# Mutating a minibinder against a PemK/MazF family toxin

The target is a type II toxin-antitoxin system PemK/MazF family toxin from Luteibacter.

Target sequence: MGLRSRIRPGMVLVCEFPPQDQIRTGEMTKVRPVVVVNRRMSSRPGLVNVIPISMTPPRVLAPWHVAVPATAMPAGWREKPGTRWAKCDMVATVSIERLRASTRHSRVPVSFVTPETLCAIRTALGYLFEIV

Starting binder sequence: SLYSEKQIFQYIKETVKAYKKYVNPNLNPKSPKDINVLVKILSLAFPGVSKKKIEKMIKKALQ

Nothing here was measured experimentally; the structures and the effects on binding are all computational predictions.

## Round 1: isoleucine in place of Tyr3, tyrosine in place of Glu14, histidine in place of Ile41

In the starting binder, Tyr3 hydrogen-bonds to the backbone of target Pro58 and leans on Leu61. Glu14 lies against target Pro63, and Ile41 against target Glu116. With all three replaced, predicted binding is greatly reduced, and the parent sequence stays.

No reliable bound structure emerges. Isoleucine cannot supply the tyrosine's hydrogen bond, which may matter, but any of the three mutations could be responsible.

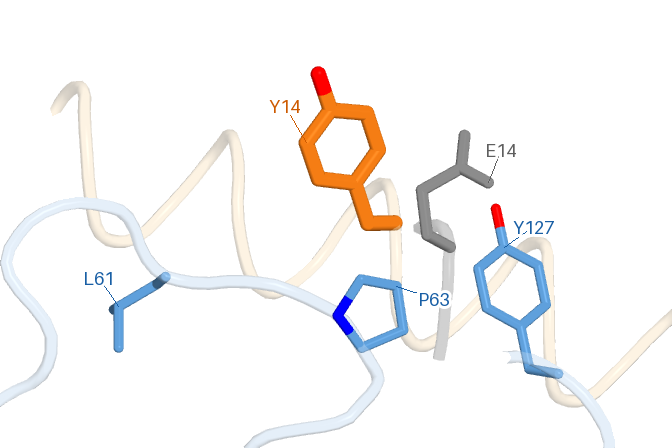
Tyrosine in place of Glu14 near target Leu61, Pro63 and Tyr127, with the old side chain gray, the new one orange and target residues blue. Only one of the repeated predictions is pictured each time, with dashes for its possible hydrogen bonds; the discussion ignores those that don't recur across predictions.

## Round 2: methionine in place of Tyr11, tyrosine in place of Ile41, phenylalanine in place of Leu44

Tyr11, on the binder's first helix, covers target Leu61, Ala62 and Pro63 and hydrogen-bonds to the backbone of His65. On the second helix, Ile41 meets target Glu116 and Leu44 meets target Pro69. Computed binding goes down sharply, so the mutations are dropped.

The binder can no longer be placed with confidence. Methionine lacks both the ring and the hydroxyl of Tyr11, and the two new aromatics may also crowd the interface.

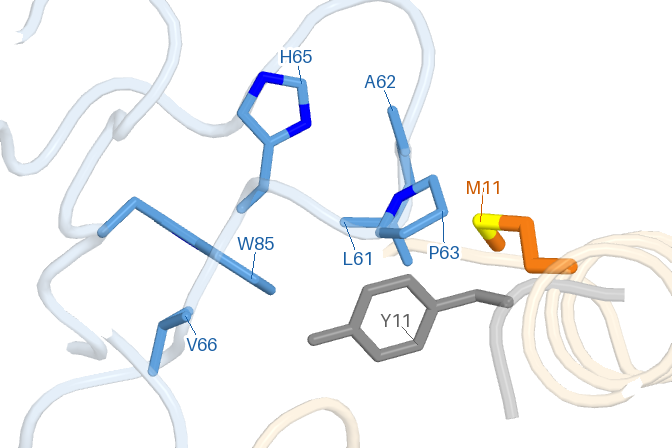
Methionine in place of Tyr11, with target Leu61, Ala62, Pro63 and His65.

## Round 3: valine in place of Leu44, tyrosine in place of Ala45

These neighbours on the binder's second helix touch target Pro69 and Trp85, respectively. Shrinking the first while enlarging the second is predicted to be very harmful, and the parent sequence is retained.

There is no dependable complex to inspect. One possibility is that a tyrosine ring cannot fit where a methyl group meets the target's tryptophan.

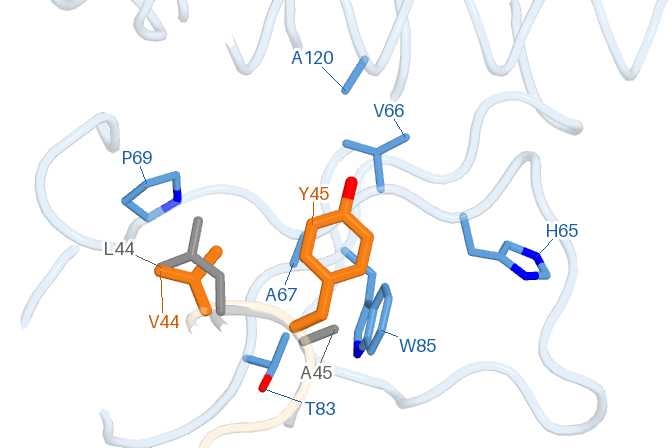
Valine in place of Leu44 and tyrosine in place of Ala45, near target Ala67, Pro69, Thr83 and Trp85.

## Round 4: glutamine in place of Tyr11, isoleucine in place of Tyr22, aspartate in place of Leu44

Binder Tyr11 holds the target's Leu61 to Pro63 loop and the His65 backbone. Binder Tyr22 rests on target Thr123 and Val132 and hydrogen-bonds to the Ile131 backbone, while binder Leu44 touches target Pro69. The predicted effect is negative, and nothing is kept.

The bound arrangement becomes uncertain. Losing two hydrogen-bonding rings and setting a charge beside a nonpolar proline could each contribute.

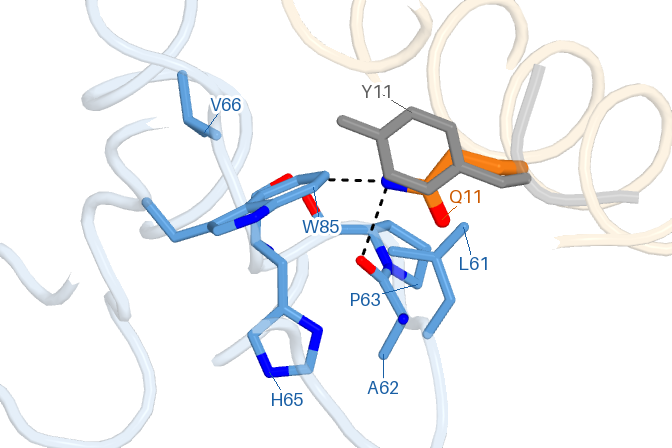
Glutamine in place of Tyr11, beside target Leu61, Pro63, His65 and Trp85.

## Round 5: phenylalanine in place of Tyr19

Tyr19, on the binder's first helix, only grazes target Thr123, and this mutation removes just its hydroxyl. Predicted binding is greatly improved, and the variant becomes the parent sequence.

Phe19 lightly touches target Cys119 and Thr123. Nearby, binder Tyr22 gains a hydrogen bond to the backbone of target Gly126 and loses contact with Val132. These are modest changes for so large an effect. The hydroxyl may have been giving up water without finding a partner, so that a plain ring settles more easily against the target helix.

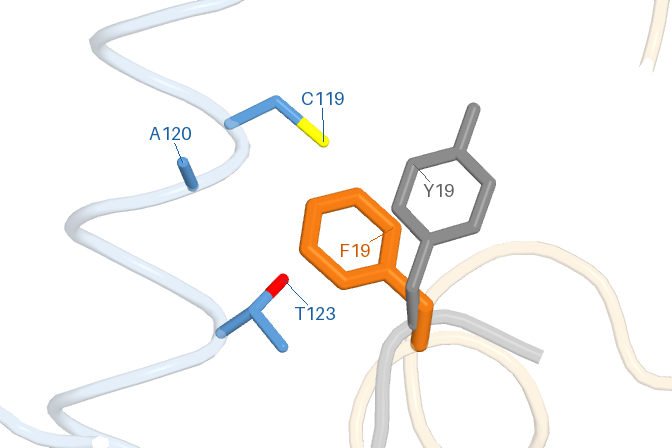
Phenylalanine in place of Tyr19, facing target Cys119, Ala120 and Thr123.

## Round 6: aspartate in place of Asn28

Asn28 sits in a binder loop with no lasting target contact. Predicted binding is essentially unchanged, and the mutation is left behind. Aspartate finds no partner either, so its charge is probably too distant to matter.

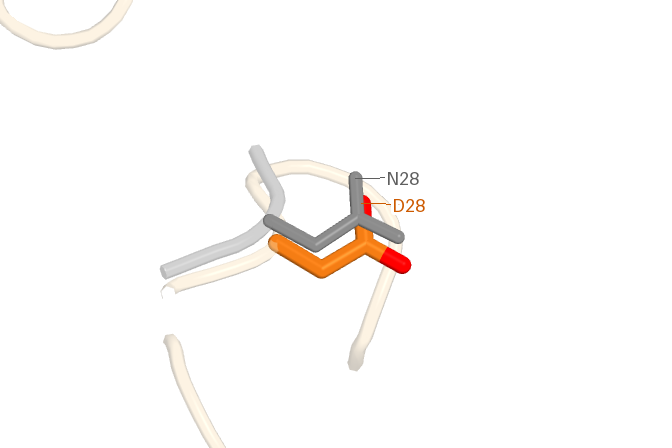
Aspartate in place of Asn28, with no target residue close enough to draw.

## Round 7: proline in place of Leu2, valine in place of Thr15

Leu2, in the binder's opening loop, lies on target Pro57, and Thr15 in the first helix just brushes target Pro63. Computed binding goes up, and both mutations join the parent sequence.

Pro2 keeps the Pro57 contact, and Val15 now packs properly against Pro63. Binder Tyr3 also reaches Pro57, Tyr22 gains target Tyr127, and the backbone of binder Ala45 hydrogen-bonds to target Thr83, although Ile41 leaves target Glu116. Valine trades a hydroxyl for a methyl, which should suit a proline ring, while Pro2 may stiffen its loop. Their contributions cannot be separated.

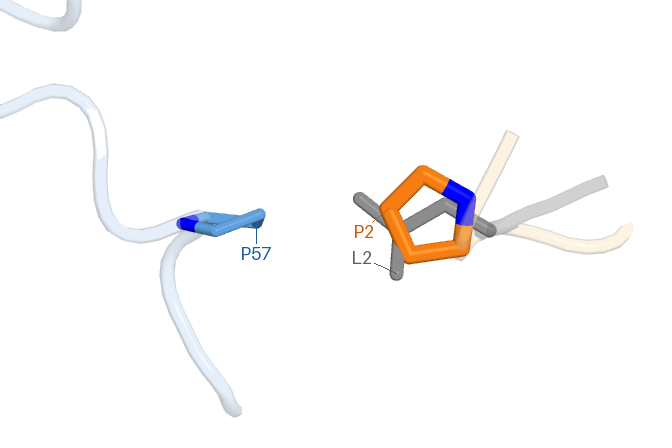
Proline in place of Leu2, next to target Pro57.

## Round 8: leucine in place of Glu14, tyrosine in place of Lys17, serine in place of Val23

All three lie on the binder's first helix. Glu14 touches target Pro63 and by now hydrogen-bonds to target Tyr127, which Lys17 only skims, and Val23 rests on target Cys119. The combination is predicted to be helpful and is carried forward.

Leu14 stays on Pro63 without the hydrogen bond, Tyr17 packs against Tyr127, and Ser23 lightly touches target Cys119 and Thr123. Binder Ile41 regains target Glu116, while binder Tyr11 and Val15 lose their contacts with Pro63. The aromatic pairing and a nonpolar neighbour for the proline plausibly outweigh the losses, though no mutation is tested alone.

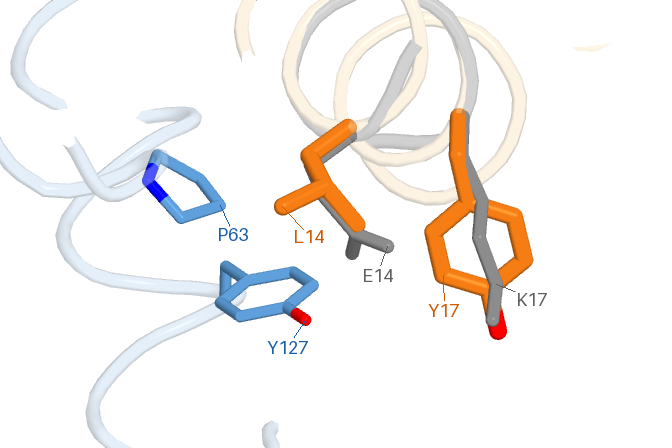
Leucine in place of Glu14 and tyrosine in place of Lys17, with target Pro63 and Tyr127.

## Round 9: tyrosine in place of Phe9, aspartate in place of Asn28, lysine in place of Pro32

Binder Phe9 is in the first helix, Pro32 in the second and Asn28 in the loop between, and none steadily touches the target. The predicted effect is about neutral, so the parent sequence stands. The replacements also stay off the interface, which probably explains the result.

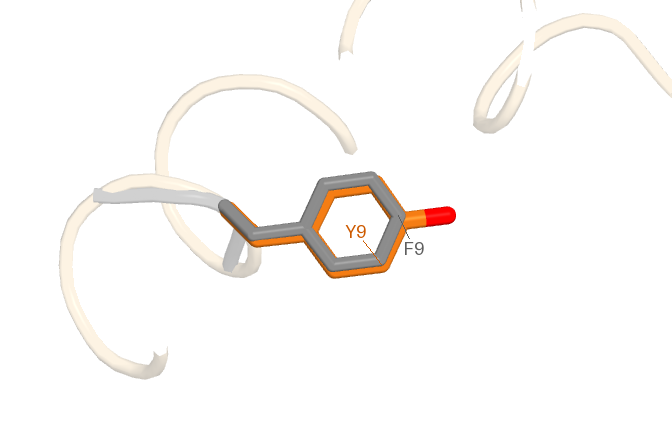
Tyrosine in place of Phe9, with no target residue in drawing range.

## Round 10: threonine in place of Ser4, lysine in place of Pro32

Ser4, in the binder's opening loop, makes no persistent target contact, and neither does Pro32. Computed binding holds roughly level, and neither mutation is adopted. The added methyl and charge appear to have nothing to engage.

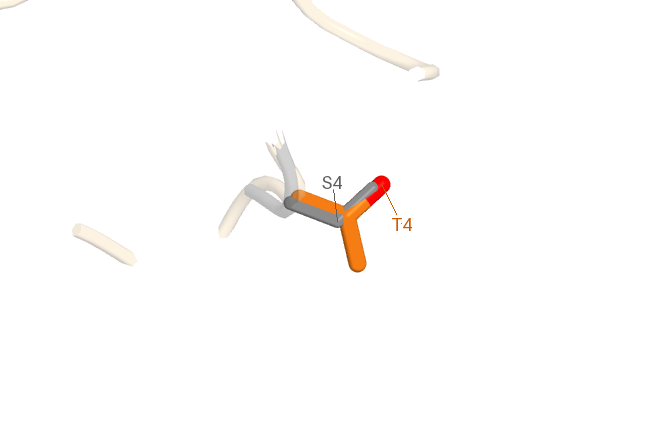
Threonine in place of Ser4, without any nearby target residue to show.

## Round 11: methionine in place of Ser1, tyrosine in place of Phe9, alanine in place of Ser43

These residues, at the binder's N terminus and on its first and second helices, have no regular partners on the target. The set is predicted to be harmless but brings no gain and is not kept. None of the new side chains forms a lasting contact either.

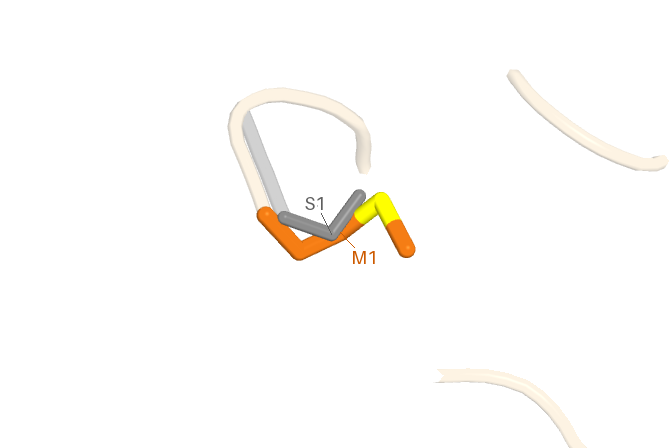
Methionine in place of Ser1, with the target too distant to appear.

## Round 12: leucine in place of Lys59

Lys59 belongs to the binder's third helix, outside the contact surface. Exchanging its charge for a hydrocarbon leaves predicted binding about the same, and the parent sequence continues. Leucine presumably adds nothing because it has no target surface to bury against.

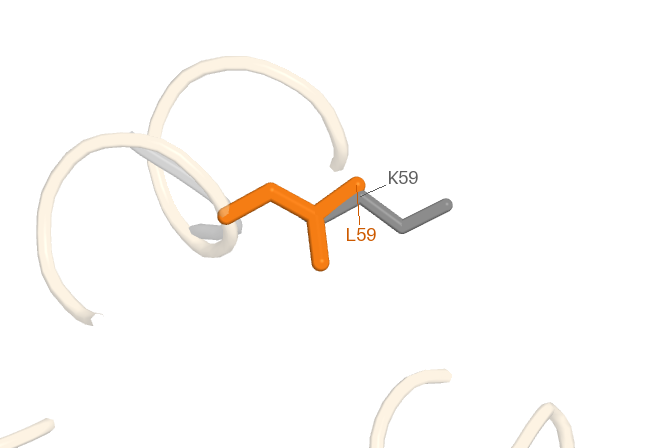
Leucine in place of Lys59, with no target residue near enough to include.

## Round 13: lysine in place of Tyr11, arginine in place of Ala18

Binder Tyr11 now packs against target Leu61 and Ala62 and retains its bond to the His65 backbone. Ala18, two turns along the same binder helix, touches target Tyr127. The predicted effect is strongly negative, and both mutations are discarded.

No convincing binding mode remains. Lysine is probably a poor substitute for the ring and hydroxyl, and arginine may be too large and polar for the alanine's place.

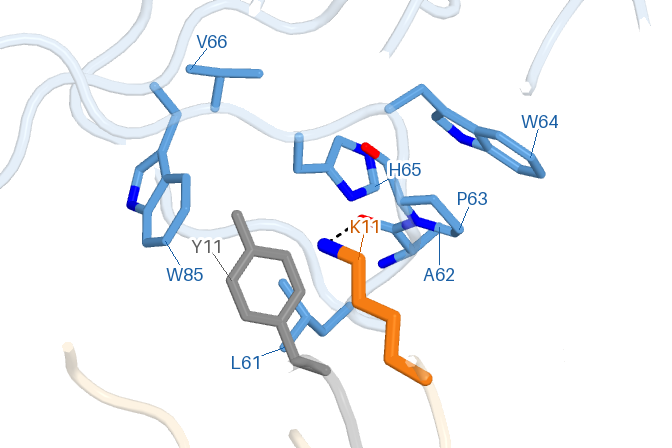
Lysine in place of Tyr11, among target Leu61, Ala62, Pro63, Trp64 and His65.

## Round 14: threonine in place of Ser4, lysine in place of Pro32, leucine in place of Lys59

This round combines earlier mutations at three binder positions that lack stable target contacts. Predicted binding is again virtually unchanged, and the parent sequence remains. Together they still form no steady contact, so there seems to be nothing to add up.

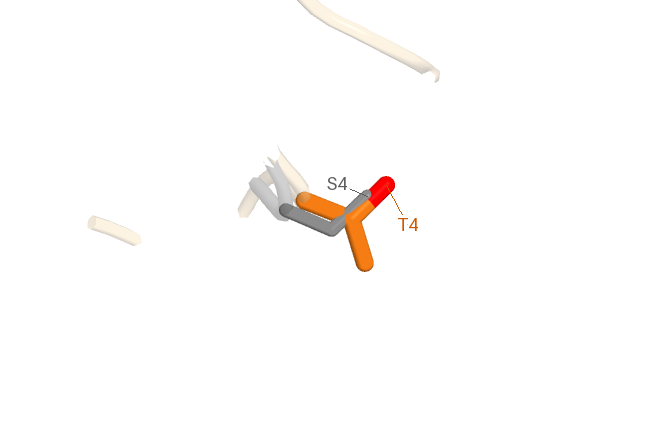
Threonine in place of Ser4, with no target residue close by.

## Round 15: alanine in place of Tyr17, threonine in place of Ile41, valine in place of Ala45

Binder Tyr17 lies on target Tyr127, and Ile41 on target Glu116 and Ala120. Binder Ala45 meets target Trp85 while its backbone bonds to Thr83. Computed binding goes down steeply, and the set is rejected.

The modelled complex is too uncertain to read. The first two mutations remove nonpolar surface, and branched valine may hold the backbone away from Thr83; any of these could be costly.

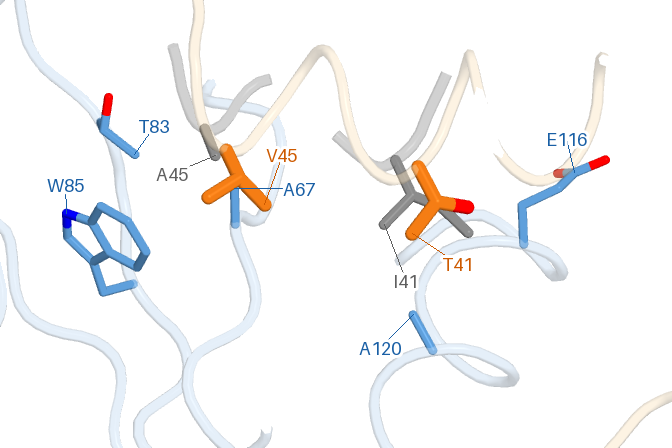
Threonine in place of Ile41 and valine in place of Ala45, with target Thr83, Trp85, Glu116 and Ala120.

## Round 16: lysine in place of Gly48, leucine in place of Lys59

Neither Gly48, in the loop after the binder's second helix, nor Lys59 consistently contacts the target. The pair has little predicted effect and is not carried forward. Both new side chains remain unengaged, which is the likely reason.

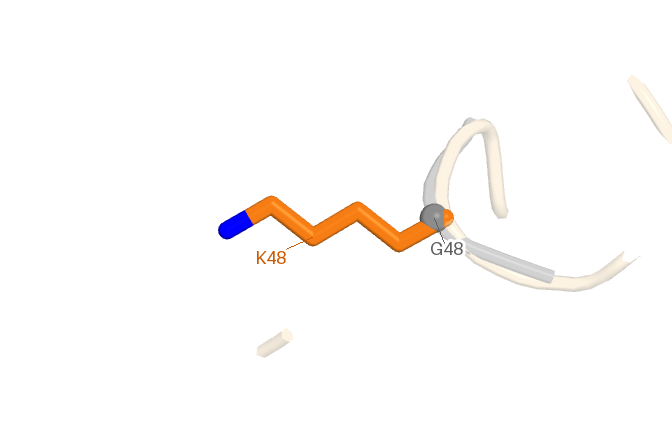
Lysine in place of Gly48, too far from any target residue for one to be drawn.

## Round 17: isoleucine in place of Leu14, methionine in place of Ala45

Binder Leu14 rests on target Pro63, while Ala45 touches target Trp85 and bonds through its backbone to Thr83. These mutations are predicted to be very harmful, leaving the parent sequence in place.

Ile14 touches target Pro63 and Tyr127, and Met45 spreads across target His65, Val66, Ala67 and Trp85. Binder Tyr11, Phe19 and Ser23 gain contacts too. However, the Thr83 hydrogen bond disappears, binder Pro2 leaves target Pro57, and binder Tyr22 leaves target Thr123. Methionine may wedge the binder out of its seat, and isoleucine suits a helix less well than leucine. Touching more of the target need not mean fitting it better.

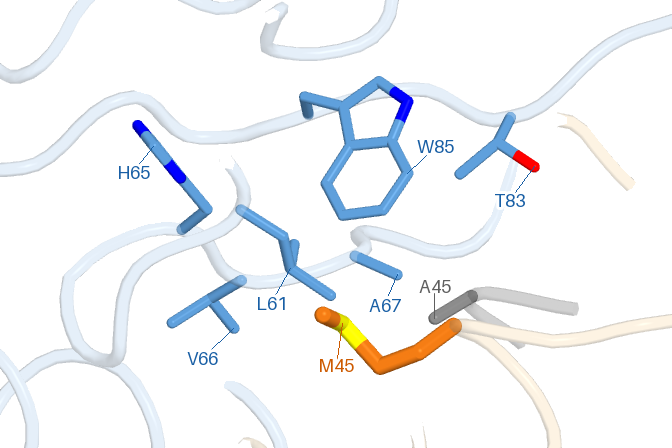
Methionine in place of Ala45, near target His65, Val66, Ala67, Thr83 and Trp85.

## Round 18: lysine in place of Pro32

Binder Pro32, which has no steady partner on the target, is now replaced alone. Computed binding scarcely moves, and the proline stays. Lysine also makes no lasting contact, and a shift of binder Phe19 from target Ala120 to Cys119 appears inconsequential.

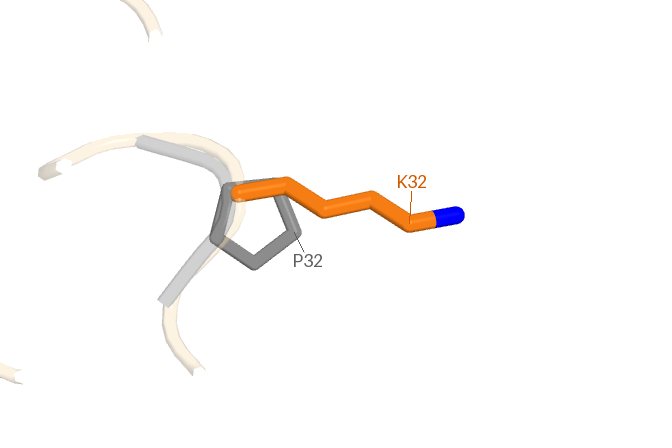
Lysine in place of Pro32, with no target residue close enough to show.

## Round 19: leucine in place of Tyr22, isoleucine in place of Leu44

Binder Tyr22 nestles among target Thr123, Gly126, Tyr127 and Ile131, hydrogen-bonding to the backbones of Gly126 and Ile131. Binder Leu44 covers target Ala67 and Pro69. Predicted binding is reduced, and neither mutation is retained.

Leu22 keeps much of the packing, trading target Tyr127 for Val132, but makes neither hydrogen bond. Ile44 adds target Val68. Binder Val15, Lys21 and Ser23 gain contacts, while Phe19 loses target Ala120 and Thr123. The missing hydrogen bonds are a likely cost, although isoleucine may share the blame.

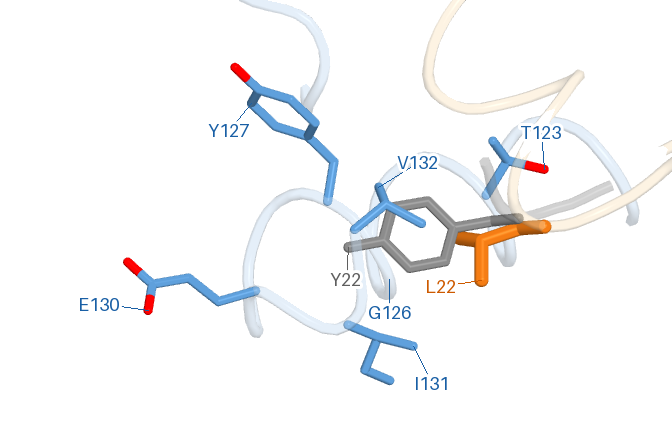
Leucine in place of Tyr22, with target Thr123, Gly126, Tyr127, Ile131 and Val132.

## The design carrying Pro2, Leu14, Val15, Tyr17, Phe19 and Ser23

The best design is the parent sequence from round 8, which also carries the mutations of rounds 5 and 7. Its predicted binding is greatly improved over the start, and its interface is modelled with confidence.

Final binder sequence: SPYSEKQIFQYIKLVVYAFKKYSNPNLNPKSPKDINVLVKILSLAFPGVSKKKIEKMIKKALQ

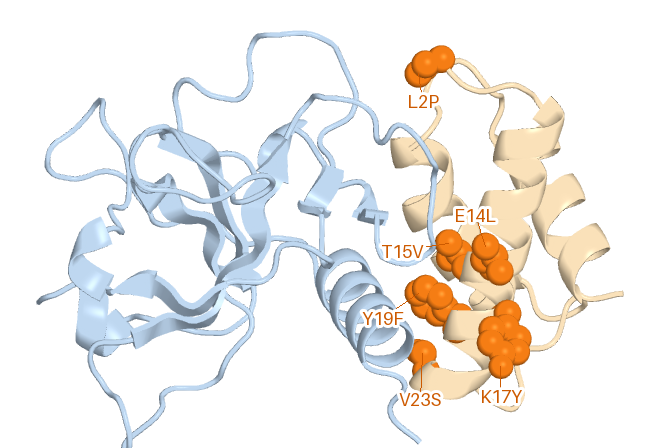
The whole final complex, with the target pale blue, the binder pale orange and side chains that differ from the start as orange spheres.

## What this target wants from a binder

The predictions favor tyrosines at binder positions 3, 11 and 22, where each combines ring packing with hydrogen bonding to the target backbone: at Pro58, at His65, and at Gly126 and Ile131, respectively. Every variant replacing one has lower computed binding, though always alongside other mutations.

Around them, the predictions favor nonpolar or aromatic side chains: Pro2 on target Pro57, Leu14 on target Pro63, and Tyr17 with a small Ala18 on target Tyr127. The clearest single lesson is binder position 19, where phenylalanine is much preferred to tyrosine beside target Ala120 and Thr123.

On the binder's second helix, the favored pattern is Ile41 against target Glu116 and Ala120, Leu44 against target Ala67 and Pro69, and a compact Ala45 beside target Trp85 and Thr83. Binder Lys40 forms a salt bridge with target Glu116 and Phe46 rests on target Leu61, but neither is tested by mutation.

The predictions argue against enlarging Ala45 or putting charges at binder positions 11, 18 and 44, with the caveat that this evidence comes from combined mutations. The changes tried away from the interface offer no predicted gain.